Scientist: A phenylalanine in a loop of the bacterial MmcQ-like protein lies against two helices of our minibinder. Here are the sequences.

Target: MDIEEFRDYCLSLPLTEETTPFDETTLVYKIGGRMYACADMADFGWVAVKCDPDEALRLRERYPEVGEAWHFDKRHWNGIRTDGDLPEAFIREQIRNSYLLVVHRNVTPRSLRDEILRCIEKQGLSE

Starting binder: QNLDDLPDEKLRERVGFIIDAFEEVGREITEKEIDAIFERVRKETRGLSKEEAKKRIKEILKEEGFPKATEFAIDFYIFAN

Backbone model:
Amino acid sequence: MDIEEFRDYCLSLPLTEETTPFDETTLVYKIGGRMYACADMADFGWVAVKCDPDEALRLRERYPEVGEAWHFDKRHWNGIRTDGDLPEAFIREQIRNSYLLVVHRNVTPRSLRDEILRCIEKQGLSE
Amino acid sequence: QNLDDLPDEKLRERVGFIIDAFEEVGREITEKEIDAIFERVRKETRGLSKEEAKKRIKEILKEEGFPKATEFAIDFYIFAN
């Protein structure tokens, strides 16, 4: 997966917002004001995604390309190599799962979460 | 001094980023709460050296429920160029 494919996939997710909070080189993707993905555009080789803590451990044990997200809470965030042998579909799945996890578990107030969920139901999620 | 020169909008974004990076799954934090943490960071780091400010931000984040935020992450993200 290259940076353009990563960016295009994140932007395909309903109501997603792209931000650059530091300089032009760090891409942050948010849903309902909460971050679900982060990558360095200038040195694209990893993406950080949020993950259920138990699933995060299972993925790291199973895939050498999945590790701790540097400078993030290591229990709740995975770092995923984008320049290794992982299928693009697997990386998209991790992004989609992070997006959904954040919508269901971190987005507030409930009215905003329900609005996002309605958009997801109507639009569907790209695989 | 260095942090004092960072515009409020930028510092607020970076504080929000650190909060998101160290937020547990299932914790709900409002934009108003993030604003309050940002205001506390700005007020309590005014005039501090970089090293003092990093320590103070870590203490603030711990008190606000983000005890896993490290000085290294704070340095890397809050004090980014």

How does the binder sit?

Colleague: Helices 1 and 4 meet that ring, the target's Phe22, along with its His71 and Phe72. The loop after helix 1 runs past the target's Lys50, His76 and Asn106. All structures and binding outcomes here are computed, and none is measured. Each candidate is compared with the reference, the best binder so far.

Scientist: What happens with Glu13Thr/Glu24Lys/Ile29Ala/Tyr77Phe in the binder?

Colleague: The modelled interaction gets weaker. All four positions keep their contacts, and Phe77 in helix 4 adds the target's Phe72, but binder Val25 loses its backbone hydrogen bond to the target's His76. No single mutation can be blamed.

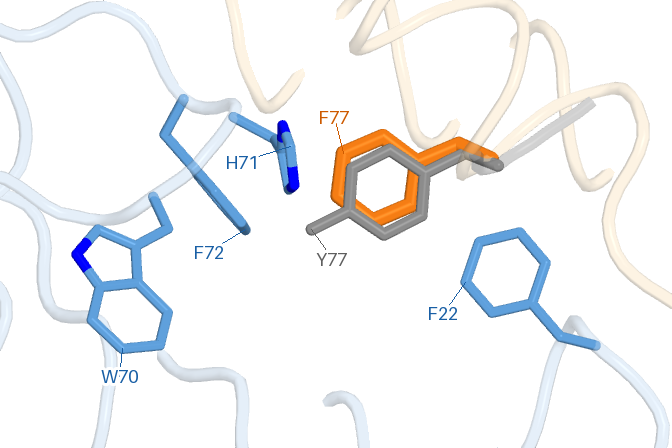
Tyr77Phe near the target's Phe22, Trp70, His71 and Phe72, with the old side chain gray, the new one orange and target residues blue. Only one of the repeated predictions is pictured each time, with dashes for its possible hydrogen bonds; a bond that most other predictions lack is treated as absent in the text.

Scientist: And Asp20Ser/Phe22Gln/Glu23Tyr/Tyr77Leu?

Colleague: This is expected to reduce affinity sharply, and no reliable bound arrangement emerges. Binder Asp20 and Glu23 normally form salt bridges with the target's Arg34, and Glu23 also with Lys50, while binder Phe22 and Tyr77 rest on the target's His71. Removing charge pairing and aromatic packing together may be too much.

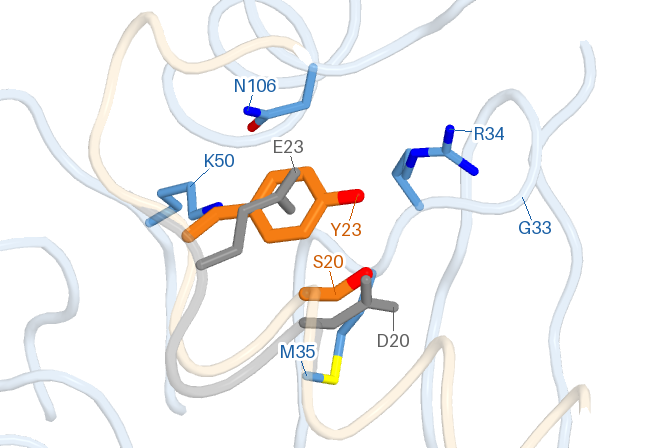
Glu23Tyr and Asp20Ser near the target's Arg34, Met35, Lys50 and Asn106.

Scientist: What about Phe72Tyr, in helix 4?

Colleague: Predicted affinity is essentially unchanged. The binder's phenylalanine leans on the target's His71, whereas tyrosine finds no lasting partner, so that contact seems dispensable. The reference stays.

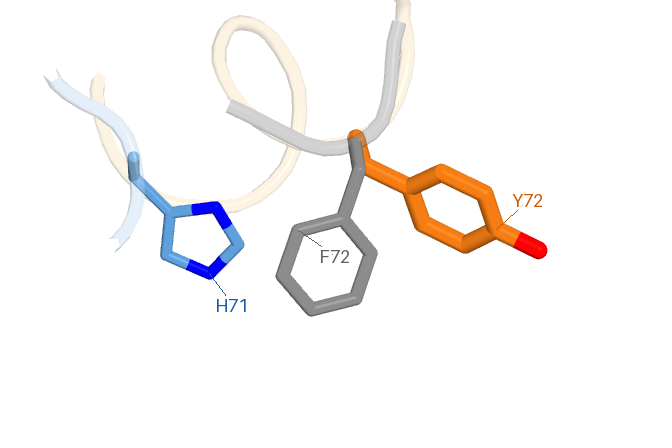
Phe72Tyr beside the target's His71.

Scientist: How does Phe17Trp/Glu31Met fare?

Colleague: The modelled interaction gets much weaker, with no trustworthy placement of the binder. Its Phe17, in helix 1, nestles among the target's Phe22, Val28, Met35, Cys38 and Phe72, while Glu31 in helix 2 only grazes the target's Gly33. Tryptophan may be too bulky, though it is not tested alone.

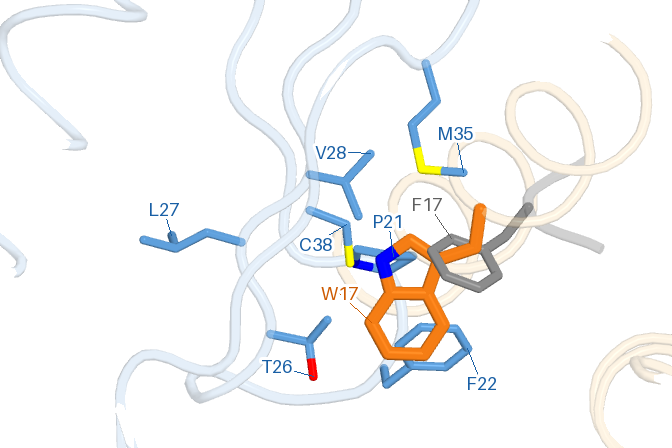
Phe17Trp, overlaid on the reference pose, among the target's Phe22, Val28, Met35 and Cys38.

Scientist: What does Ala21Leu do, near the end of helix 1?

Colleague: It is expected to reduce affinity. Leucine keeps alanine's packing against the target's Phe72 and its backbone hydrogen bonds to Asp73 and Trp77. However, binder Phe17 and Phe22 both lose touch with that phenylalanine, suggesting that extra bulk displaces the neighbours.

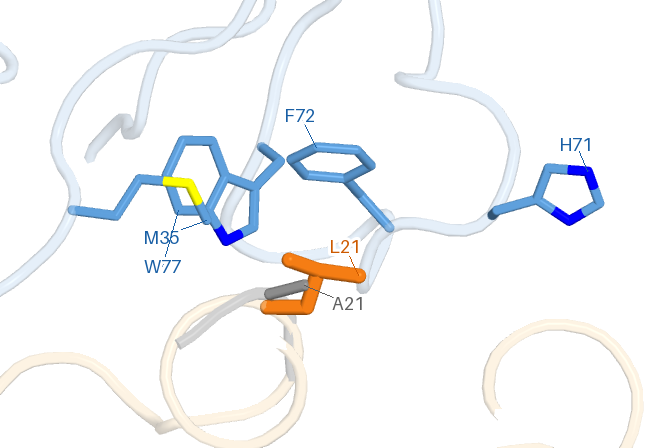
Ala21Leu near the target's Met35, His71, Phe72 and Trp77.

Scientist: And Val25Asn, in the following loop?

Colleague: The modelled interaction gets stronger, and this becomes the reference. Valine touches the target's Lys50, His76, Leu101 and Arg105, while asparagine retains only the backbone hydrogen bond to His76. A polar group may suit these mostly polar surroundings, but the contacts do not explain the gain.

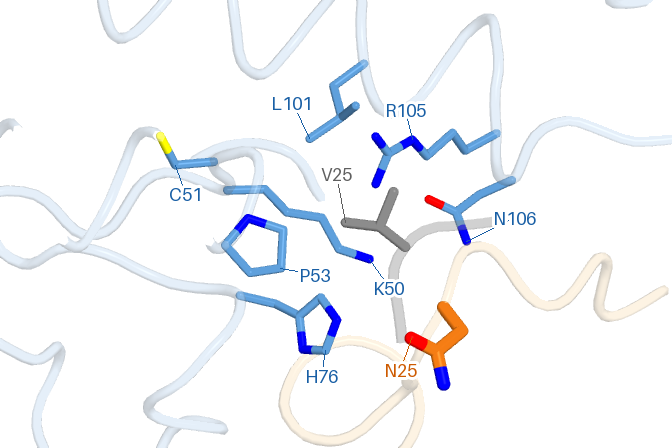
Val25Asn near the target's Lys50, His76, Leu101 and Arg105.

Scientist: What comes of Tyr77Met?

Colleague: Affinity is predicted to hold steady. Tyrosine lies against the target's Phe22 and His71, and methionine against its His71 and Phe72. A flexible, nonpolar chain apparently serves as well as a ring here. The reference keeps tyrosine.

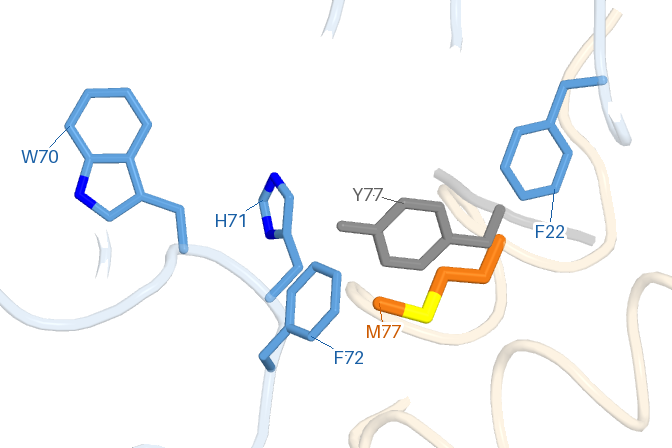
Tyr77Met near the target's Phe22, Trp70, His71 and Phe72.

Scientist: How about Gly16Met/Arg27Glu/Glu28Gln/Lys68Glu?

Colleague: The modelled interaction stays about the same, so none is kept. Met16 reaches the target's Arg34, and Gln28 hydrogen-bonds to the backbone of its Arg105, but binder position 68 loses a salt bridge to the target's Asp73. These may cancel. Position 27 holds the target's Asn106 through its backbone, which survives the charge reversal.

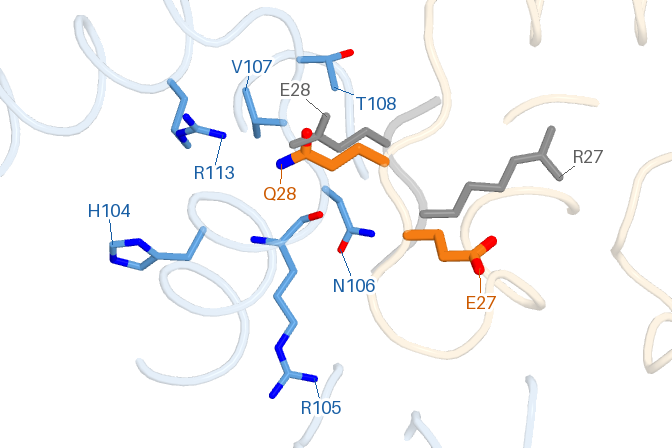
Glu28Gln and Arg27Glu near the target's Arg105, Asn106, Thr108 and Arg113.

Scientist: And Glu24Pro, in the loop?

Colleague: No real shift in affinity is expected, and the reference stands. Glutamate rests on the target's His76 but sits near its similarly charged Asp73. Proline removes that repulsion while giving up most of the packing, perhaps an even trade.

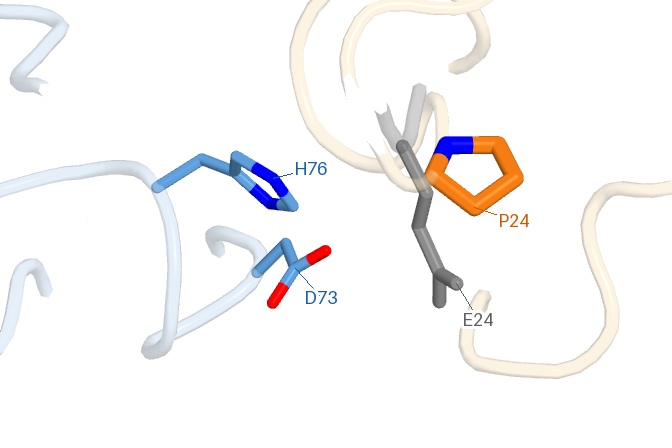
Glu24Pro beside the target's Asp73 and His76.

Scientist: What is the outcome for Glu13Arg/Asn25Glu?

Colleague: A large drop in affinity is predicted. Arg13 in helix 1 still touches the target's Pro21, but may bring positive charge close to its Lys30. Glu25 swaps the backbone hydrogen bond to the target's His76 for a salt bridge with Arg75, and binder Arg27 lets go of the target's Asn106. The loop seems displaced, though either mutation could be responsible.

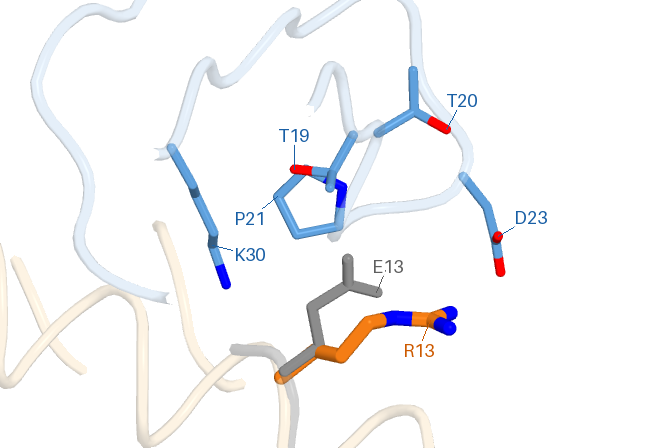
Glu13Arg near the target's Thr19, Pro21, Asp23 and Lys30.

Scientist: What about Lys10Pro?

Colleague: The modelled interaction becomes far weaker, and the complex has no dependable pose. Binder Lys10, in helix 1, hydrogen-bonds to the backbone of the target's Thr20. Proline cannot donate that bond and may also distort the helix.

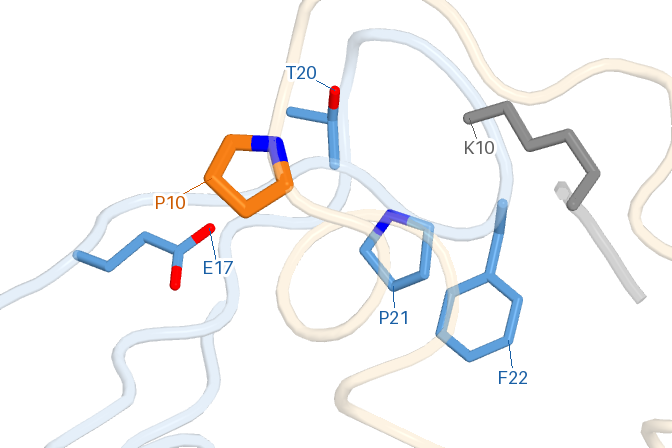
Lys10Pro, overlaid on the reference pose, near the target's Thr20, Pro21 and Phe22.

Scientist: And Ala21Tyr/Glu28Arg?

Colleague: The pair is expected to reduce affinity greatly, leaving the binding arrangement uncertain. Tyrosine probably crowds the spot where binder Ala21 meets the target's Phe72. Arg28 replaces a glutamate lying on the target's Thr108 and could also be repelled by its nearby arginines.

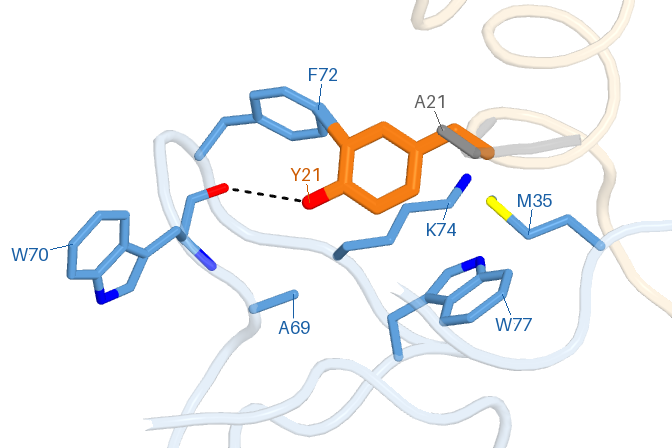
Ala21Tyr near the target's Met35, Trp70, Phe72 and Trp77.

Scientist: How does Glu23Ala/Asn25Gly compare?

Colleague: It leaves predicted affinity about level, and is not kept. Alanine gives up a salt bridge to the target's Lys50 and a hydrogen bond to Asn106, while glycine preserves the backbone bond to its His76. This loop may depend more on its main chain than on those side chains.

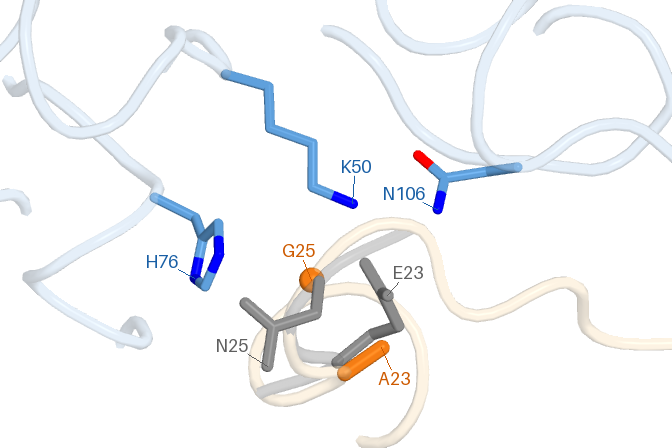
Glu23Ala and Asn25Gly near the target's Lys50, His76 and Asn106.

Scientist: What does Arg14Leu do in helix 1?

Colleague: It weakens the modelled interaction. Arginine lies on the target's Phe22 and hydrogen-bonds to the backbone of its Pro21 and Phe22. Leucine touches both but cannot donate to their carbonyls, so those bonds probably matter.

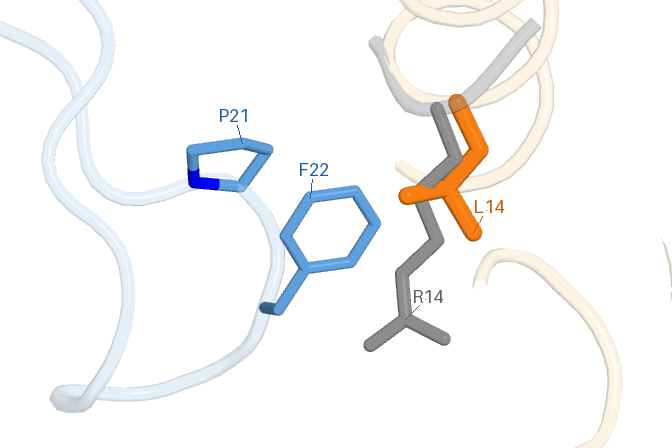
Arg14Leu beside the target's Pro21 and Phe22.

Scientist: And Thr30Ser, just before helix 2?

Colleague: That is expected to enhance affinity, making it the new reference. Threonine presses on the target's Thr108, which serine only brushes. Meanwhile binder Ile29 gains packing against the target's Arg34 and a backbone-to-backbone hydrogen bond with Asn106. Losing a methyl group may let the loop settle closer.

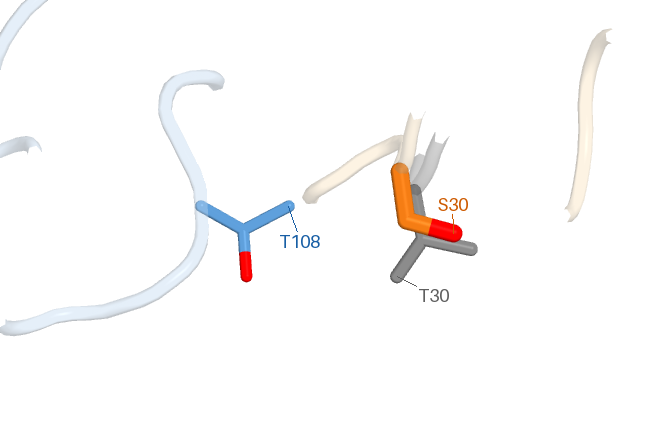
Thr30Ser beside the target's Thr108.

Scientist: What happens with Phe22Met/Ile29Asp?

Colleague: The modelled interaction gets much weaker. Binder Phe22 spans the target's His71, Phe72 and Asp73, but methionine reaches only Phe72. Asp29 keeps its backbone bond to the target's Arg34, yet loses the packing there and the bond to Asn106. Backbone bonds to the target's His76 and Trp77 also vanish, so both mutations are suspects.

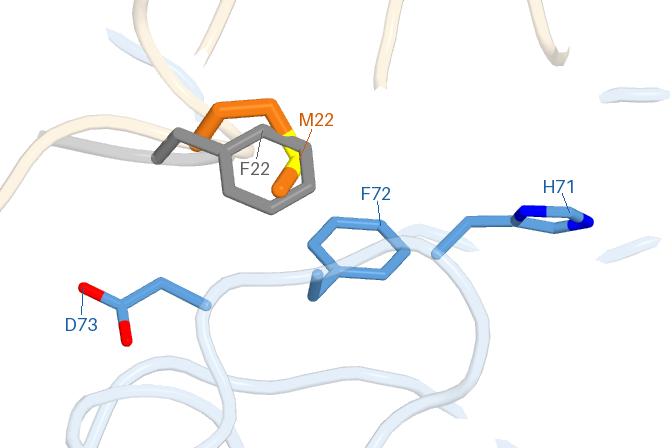
Phe22Met near the target's His71, Phe72 and Asp73.

Scientist: And Glu23Ser/Tyr77Met?

Colleague: Together they are expected to enhance affinity, and both enter the reference. Serine replaces the salt bridge to the target's Lys50 with hydrogen bonds from its side chain and backbone, and binder Glu24 regains a backbone bond to the target's Asn106. Met77 again contacts the target's His71 and Phe72. Since methionine alone is neutral in an earlier reference, serine or the combination likely explains the gain.

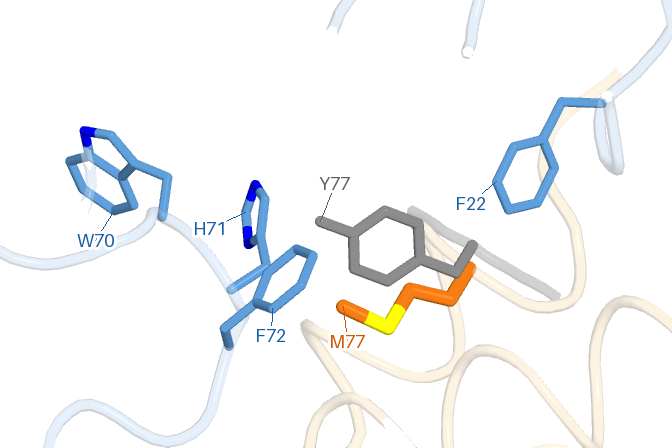
Tyr77Met alongside the target's Phe22, Trp70, His71 and Phe72.

Scientist: How about Glu13Ala/Ala21Phe/Ser23Thr/Glu24Asp?

Colleague: Predicted affinity falls steeply. Phe21 adds contacts with the target's Met35, Trp70 and Trp77, but loses the backbone bond to Asp73. Thr23 keeps only its backbone bond to the target's Lys50, Asp24 trades the target's Asn106 for Arg75, and Ala13 stays on its Pro21. Crowding at binder position 21 would fit the leucine and tyrosine results, though it is not isolated here.

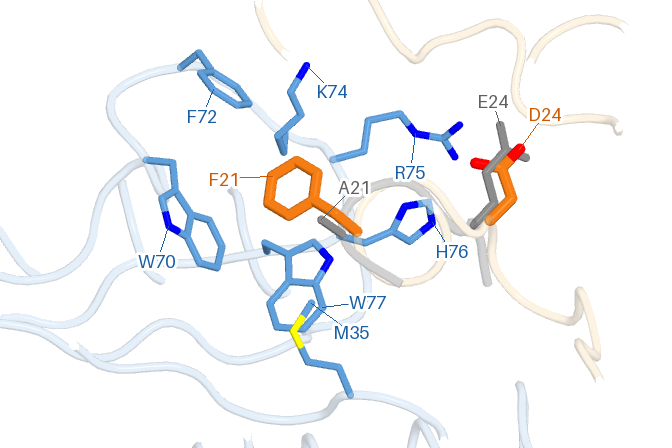
Ala21Phe and Glu24Asp near the target's Met35, Trp70, Phe72, Arg75, His76 and Trp77.

Scientist: What about Gly16Gln/Phe17Val/Glu28Ala/Ile29Val?

Colleague: The modelled interaction gets stronger, and all four are kept. Gln16 adds a hydrogen bond to the backbone of the target's Gly33. Val17 retains only the target's Phe22 and Met35, Ala28 loses a salt bridge to its Arg113, and Val29 keeps just the backbone bond to its Arg34. Binder Glu13 now engages the target's Thr19 and Lys30, so helix 1 may seat better, but no one mutation can take the credit.

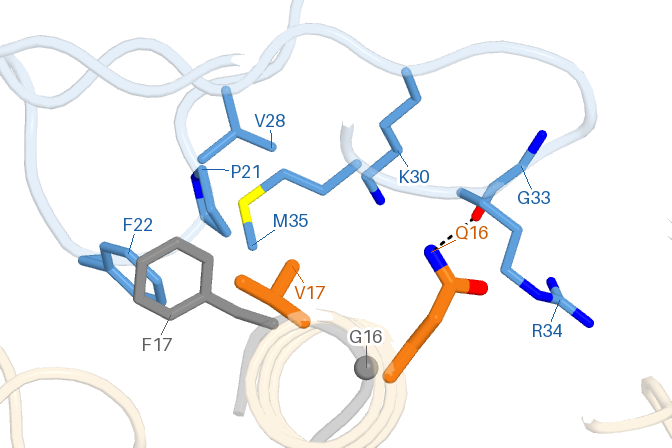
Phe17Val and Gly16Gln near the target's Phe22, Val28, Lys30, Gly33 and Met35.

Scientist: Which design is best overall?

Colleague: That one, which carries Gly16Gln/Phe17Val/Glu23Ser/Val25Asn/Glu28Ala/Ile29Val/Thr30Ser/Tyr77Met. Its interface is modelled with confidence, and its predicted affinity is far above the start.

Final binder: QNLDDLPDEKLRERVQVIIDAFSENGRAVSEKEIDAIFERVRKETRGLSKEEAKKRIKEILKEEGFPKATEFAIDFMIFAN

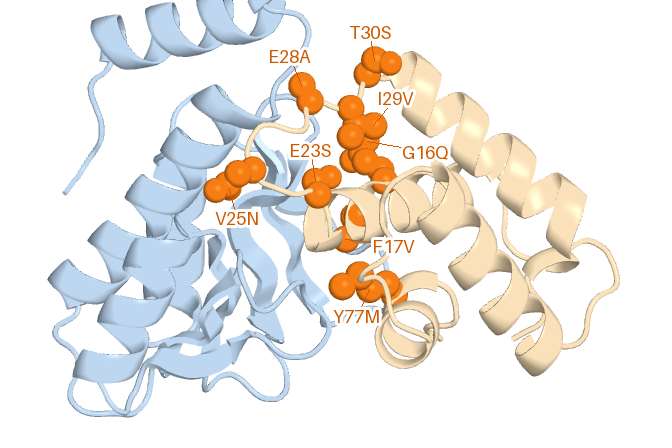
The final complex, with the target pale blue, the binder pale orange and side chains that differ from the start as orange spheres.

Scientist: So what does this target want from a binder?

Colleague: The predictions favor nonpolar contact with the target's Phe22, Met35, His71 and Phe72, supplied by binder Val17, a small Ala21, an aromatic Phe22 and methionine or tyrosine at 77. They also favor polar partners along helix 1: Lys10 and Arg14 donating to the backbone of the target's Thr20 to Phe22, Glu13 pairing with its Lys30, and Gln16 and Asp20 bonding to the backbone of its Gly33 and Met35.

In the binder's loop, they favor compact side chains such as Ser23, Asn25 and Ser30, with main-chain bonds to the target's Arg34, His76 and Asn106. They argue against bulk at binder position 21, proline at 10 and leucine at 14. Less certainly, since these come with other mutations, they disfavor tryptophan at 17, losing the ring at 22, and acidic residues at 25 or 29.